Interviewer: The target is an HMA domain-containing protein from Lacinutrix, with this sequence: MKAIVISKNAKEYTFIKDCIANTKGVSNLEVDIINNKFIFDFSTHNIIEGLREKLIAFGFVVEFIY

The starting antibody Fv, numbered sequentially along its heavy (H:) and light (L:) chains, is: VH: QVQLVQSGAEVKKPGSSVKVSCKASGGSFSKYAISWVRQAPGQGLEWMGRIFPIDGDTNYAQKFQGRVTITADKSTSTAYMELSSLRSEDTAVYYCARLGKKTSEYYNHPGLDVWGQGTAVTVSS VL: DIQMTQSPSSLSASVGDRVTITCRASQSVYSRLSWYQQKPGKAPKLLIYAASSLQSGVPSRFSGSGSGTDFTLTITSLQPEDFATYYCQQIASPTETFGQGTKVEIK

Designer: All structures and binding outcomes here are computed predictions, not experimental measurements.

Interviewer: The first step is H:K31R, in CDR-H1, where the lysine rests against the target's Glu53. What happens?

Designer: The variant is predicted to bind about as tightly as the start, which remains the parent. Arginine keeps the contact and forms a salt bridge with Glu53, but exchanging one positive side chain for another seems to add little.

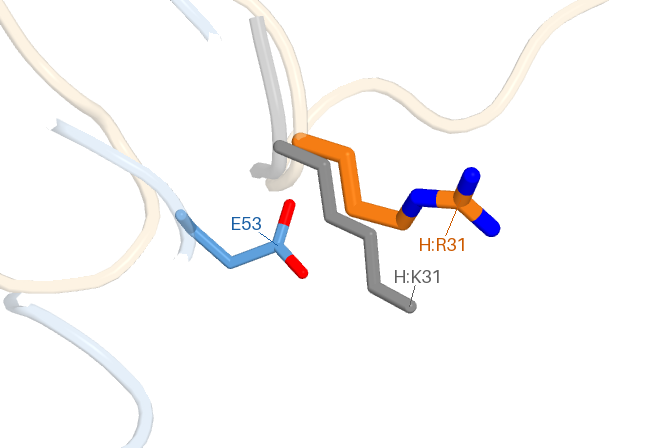
H:K31R beside the target's Glu53, with the old side chain gray, the new one orange and target residues blue. The close-ups each come from a single predicted structure, whose polar contacts are dashed; a bond that most other predictions lack is treated as absent in the text.

Interviewer: What about L:S93I? That CDR-L3 serine only grazes the target's Phe15.

Designer: Predicted binding is essentially unchanged, so serine stays. Isoleucine packs against the target's Phe15 and Phe58, and H:Tyr107 picks up contacts with its Glu12, Gly59 and Phe60. Why these bring no benefit is unclear.

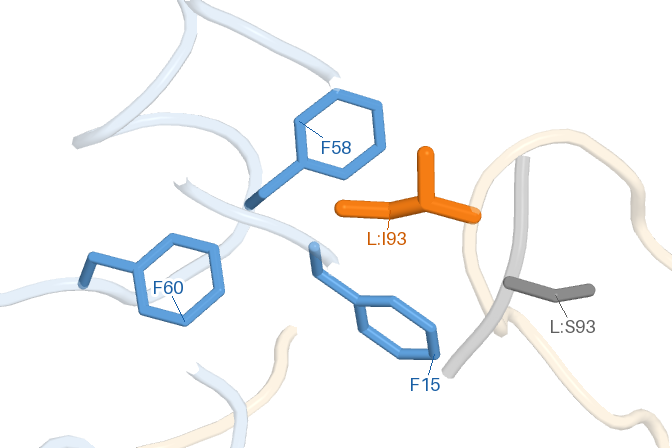
L:S93I with the target's Phe15, Phe58 and Phe60.

Interviewer: Next door, L:Pro94 also just brushes the target's Phe15. How does L:P94Y fare?

Designer: It is predicted to bind much more tightly and becomes the parent. The tyrosine lies against the target's helical residues Phe15, Asp18, Cys19 and Asn22. A broad ring with a polar tip probably suits this partly greasy, partly polar surface, which proline hardly reaches. Elsewhere, H:Asp57 gains packing with the target's Lys54, and H:Tyr107 with its Gly59.

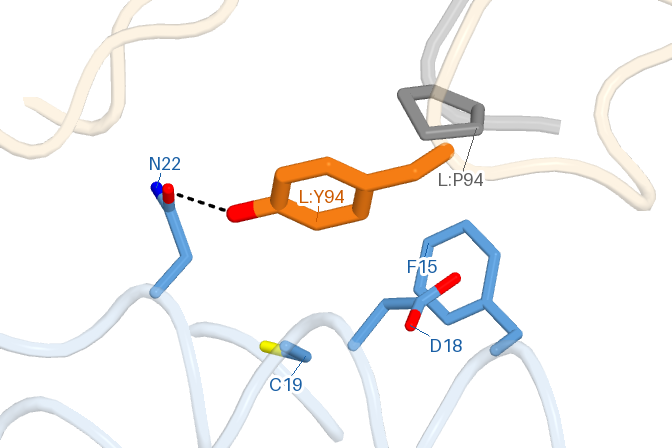
L:P94Y with the target's Phe15, Asp18, Cys19 and Asn22.

Interviewer: In this parent, H:Asp57 of CDR-H2 hydrogen bonds to the target's Asn22, and both packs and forms a salt bridge with its Lys54. What does H:D57Y do?

Designer: That variant is predicted to bind much more weakly and is dropped. Tyrosine touches both target residues but makes neither polar bond. L:Tyr94 also loses the target's Cys19, and H:Tyr107 its Ile56. Packing apparently cannot replace the charge pairing, and the ring may disturb its neighbors.

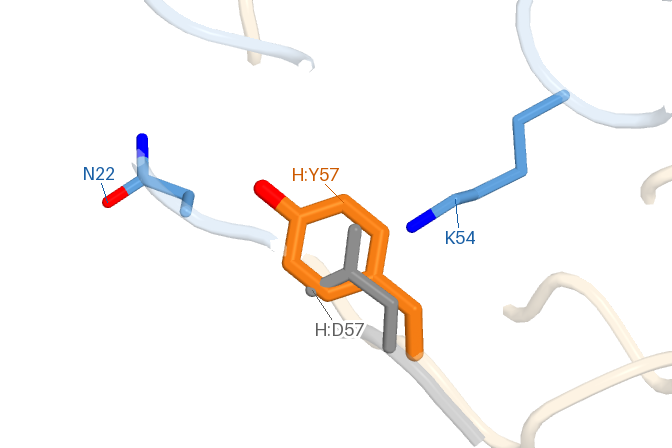
H:D57Y with the target's Asn22 and Lys54.

Interviewer: Then comes L:R32Y in CDR-L1. The arginine packs against the target's Glu12 and Phe60, forms a salt bridge with Glu12, and hydrogen bonds to the backbone of its Phe58.

Designer: With tyrosine, the antibody is predicted to bind far more weakly, so arginine stays. The complex has no reliable modelled arrangement, leaving the new contacts unknown. Plausibly, a neutral ring cannot bridge an acidic side chain and a backbone carbonyl as arginine can.

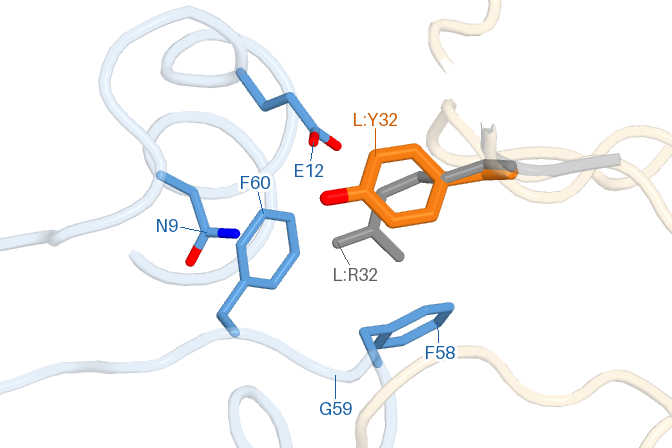
L:R32Y, laid onto the parent's pose, with the target's Asn9, Glu12, Phe58, Gly59 and Phe60.

Interviewer: And H:D57Q, putting an amide in place of the aspartate that links the target's Asn22 and Lys54?

Designer: It is predicted to bind more weakly, and the parent stands. Glutamine touches Asn22 and hydrogen bonds to Lys54, while H:Tyr107 loses the target's Ile56. A neutral hydrogen bond seems an incomplete substitute for the salt bridge.

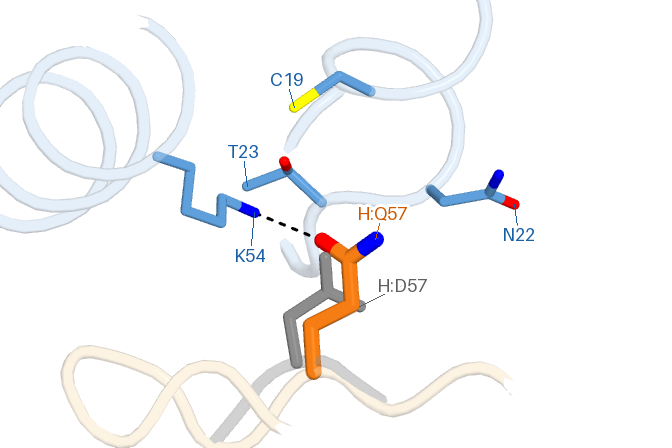
H:D57Q with the target's Cys19, Asn22, Thr23 and Lys54.

Interviewer: H:D57G removes that side chain, with its bonds to Asn22 and Lys54, altogether. What follows?

Designer: This one is also predicted to bind more weakly and is set aside. Glycine makes no lasting target contact. L:Ile91 gains packing with the target's Phe58, and H:Tyr107 again loses Ile56. All three replacements give up the salt bridge and the hydrogen bond to Asn22, the likely shared cost. Tyrosine fares worst, perhaps because of its bulk.

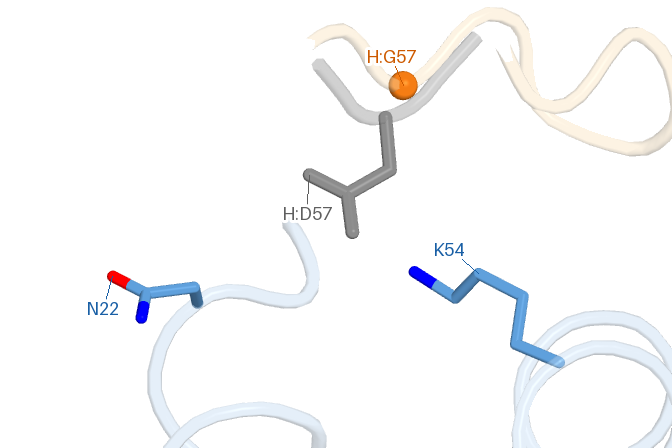
H:D57G with the target's Asn22 and Lys54.

Interviewer: What about L:R32F, replacing the arginine that holds the target's Glu12, Phe60 and Phe58 backbone?

Designer: The Fv is predicted to bind much more weakly, so the mutation is discarded. As with tyrosine, its placement is too uncertain to read contacts from. Neither ring serves, which suggests the site needs arginine's charge and hydrogen bonding despite the nearby aromatics.

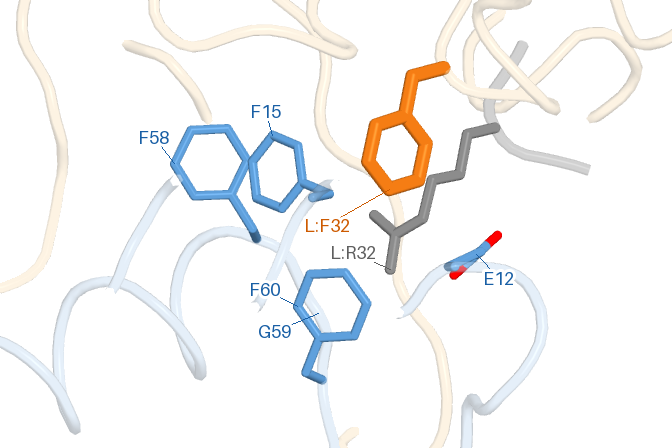
L:R32F with the target's Glu12, Phe15, Phe58, Gly59 and Phe60.

Interviewer: In CDR-H3, H:Pro110 sits against the target's Phe58. How does H:P110L turn out?

Designer: Proline stays, because the variant is predicted to bind far more weakly. Leucine only skims the target's Ala57, Phe58 and Gly59. H:Asp55 and H:Asp57 lose packing with its Lys54, and H:Tyr107 with its Ile56, although L:Tyr94 gains hydrogen bonds to the backbone of Asp18 and Cys19. Proline's compact, rigid ring may both fit Phe58 and shape the loop.

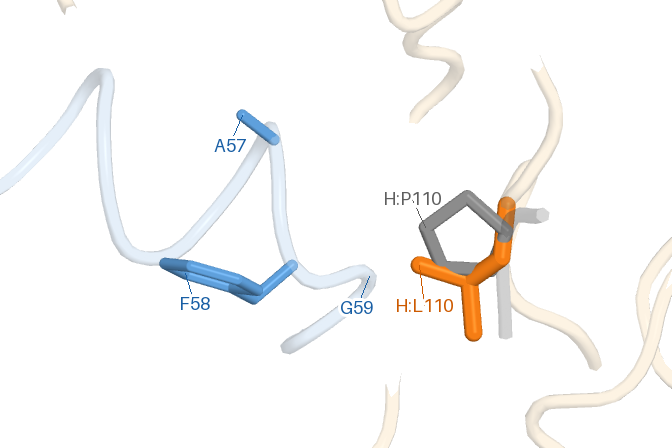
H:P110L with the target's Ala57, Phe58 and Gly59.

Interviewer: H:F52Y adds a hydroxyl to a CDR-H2 ring that packs against the target's Lys54 and Phe58. What is the effect?

Designer: It is predicted to bind much more weakly and is not kept. No dependable binding geometry emerges, so any explanation is tentative: the hydroxyl may lack room, or be buried without a partner.

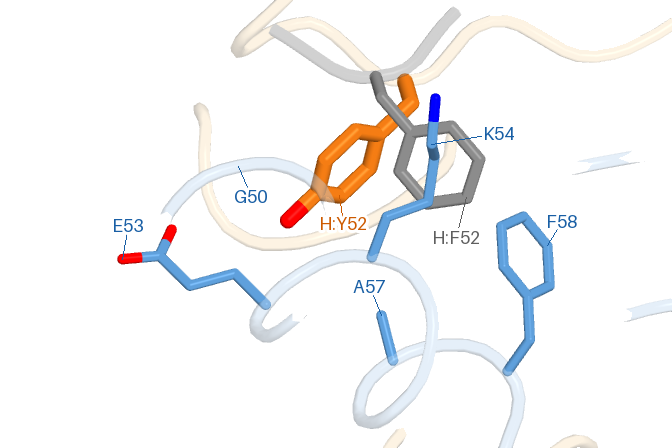
H:F52Y with the target's Gly50, Glu53, Lys54, Ala57 and Phe58.

Interviewer: L:S93N returns to the serine at the fringe of the target's Phe15. What changes?

Designer: The variant is predicted to bind about as well as the parent, which is retained. Asparagine lightly touches the target's Thr14 and Phe15, while H:Tyr107 loses its Ile56 and Gly59. With both a greasy and a polar replacement making little difference, L:93 looks tolerant.

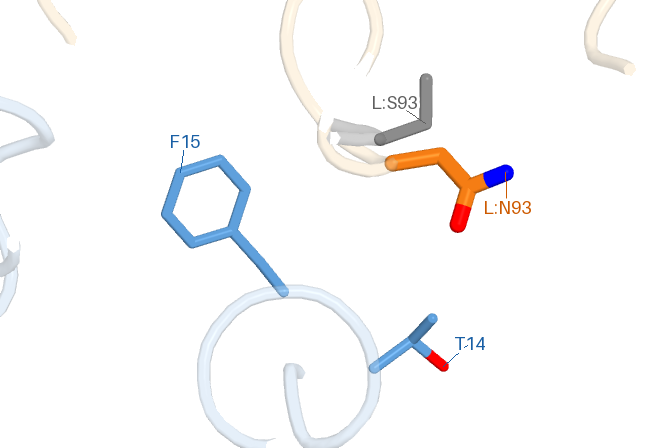
L:S93N with the target's Thr14 and Phe15.

Interviewer: And H:F52L, swapping the ring against the target's Lys54 and Phe58 for a branched side chain?

Designer: Leucine gives a design predicted to bind more weakly, so phenylalanine stays. It packs against the target's Lys54 and Ala57 but no longer Phe58. H:Lys31 gains a salt bridge to Glu53, while H:Ile54 loses the target's Gly50 and H:Tyr107 its Ile56. Together with the tyrosine result, this suggests a site fitted to a plain aromatic ring.

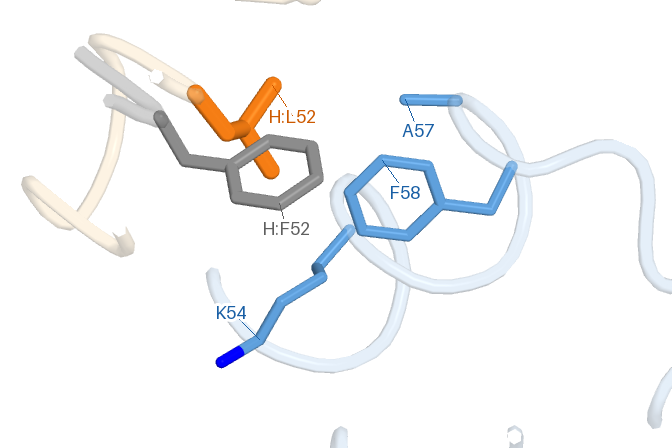
H:F52L with the target's Lys54, Ala57 and Phe58.

Interviewer: L:Ile91, in CDR-L3, makes only glancing contact with the target's Phe15 and Phe58. What does L:I91V give?

Designer: It is predicted to bind more tightly and becomes the parent, alongside L:Tyr94. Valine just grazes Phe58. H:Ile54 gains packing with the target's Lys54, while H:Asp57 and L:Arg32 lose packing with its Lys54 and Glu12, respectively, but keep their salt bridges. These contacts don't explain the gain; a smaller side chain may let the loops settle better.

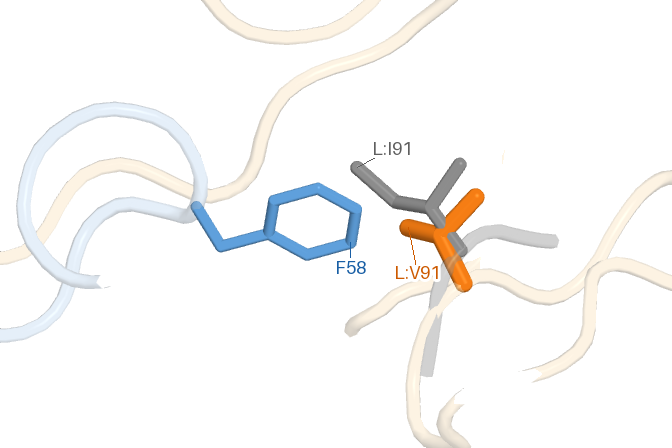
L:I91V with the target's Phe58.

Interviewer: Now L:Y94S, at the tyrosine covering the target's Phe15, Asp18, Cys19 and Asn22?

Designer: The serine version is predicted to bind much more weakly, and tyrosine is retained. Serine has no stable hold on the target. L:Tyr30 loses its contacts with the target's Lys11, and H:Ile54 with Lys54. H:Lys101 gains a salt bridge to Glu53 and L:Arg32 regains packing with Glu12, apparently without compensating. Like proline, serine is probably too small to cover this helix.

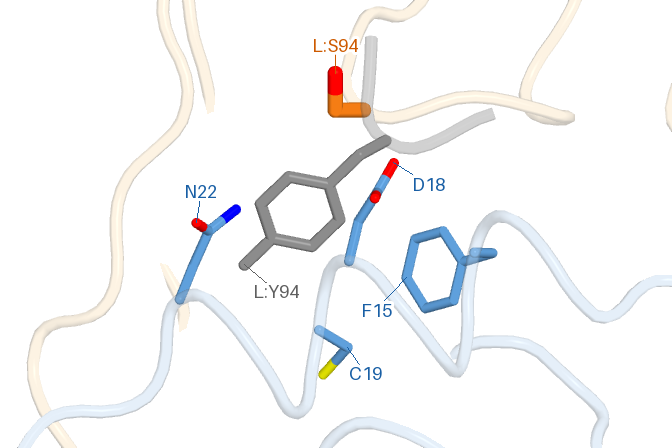
L:Y94S with the target's Phe15, Asp18, Cys19 and Asn22.

Interviewer: H:Leu99, in CDR-H3, packs against the target's Phe58. What about H:L99I?

Designer: The variant is predicted to bind more tightly, and the mutation is carried forward. Isoleucine packs against the same Phe58, so the contacts offer no explanation. Branching nearer the backbone might improve the fit or steady the loop.

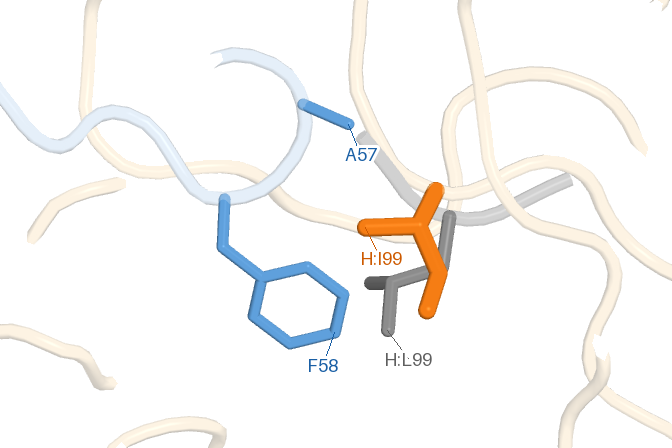
H:L99I with the target's Ala57 and Phe58.

Interviewer: Which design comes out best overall?

Designer: The one combining L:P94Y, L:I91V and H:L99I. It has a confidently modelled interface and is predicted to bind much more tightly than the start. Its sequence is: VH: QVQLVQSGAEVKKPGSSVKVSCKASGGSFSKYAISWVRQAPGQGLEWMGRIFPIDGDTNYAQKFQGRVTITADKSTSTAYMELSSLRSEDTAVYYCARIGKKTSEYYNHPGLDVWGQGTAVTVSS VL: DIQMTQSPSSLSASVGDRVTITCRASQSVYSRLSWYQQKPGKAPKLLIYAASSLQSGVPSRFSGSGSGTDFTLTITSLQPEDFATYYCQQVASYTETFGQGTKVEIK

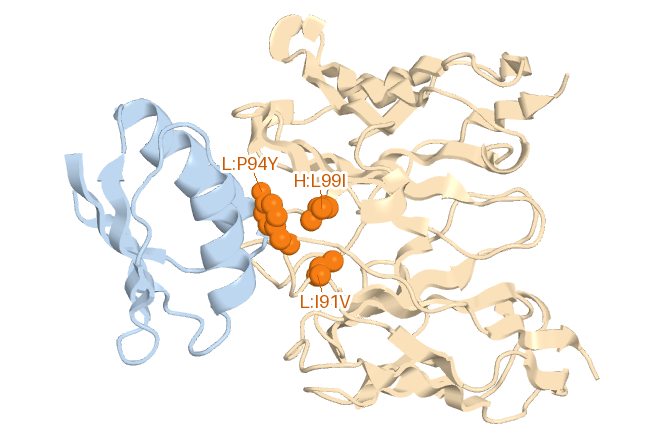
The final complex, with the target pale blue, the binder pale orange and side chains that differ from the start as orange spheres.

Interviewer: So what does this target want from a binder?

Designer: The predictions favor a closely fitted, largely hydrophobic surround for the target's Phe58: phenylalanine at H:52, isoleucine at H:99 and proline at H:110, with a small valine nearby at L:91. They also favor a large side chain at L:94, where tyrosine covers the target's Phe15, Asp18, Cys19 and Asn22.

Around that core, they favor complementary charges. L:Arg32 pairs with the target's Glu12 and bonds to its Phe58 backbone, while H:Asp57 pairs with Lys54 and bonds to Asn22. H:Asp55 also pairs with Lys54, though it is never varied. H:31 accepts either lysine or arginine, and L:93 tolerates serine, isoleucine or asparagine.

They disfavor aromatic rings at L:32, neutral residues at H:57, tyrosine or leucine at H:52, leucine at H:110 and small residues at L:94. Extra contacts alone do not guarantee tighter predicted binding.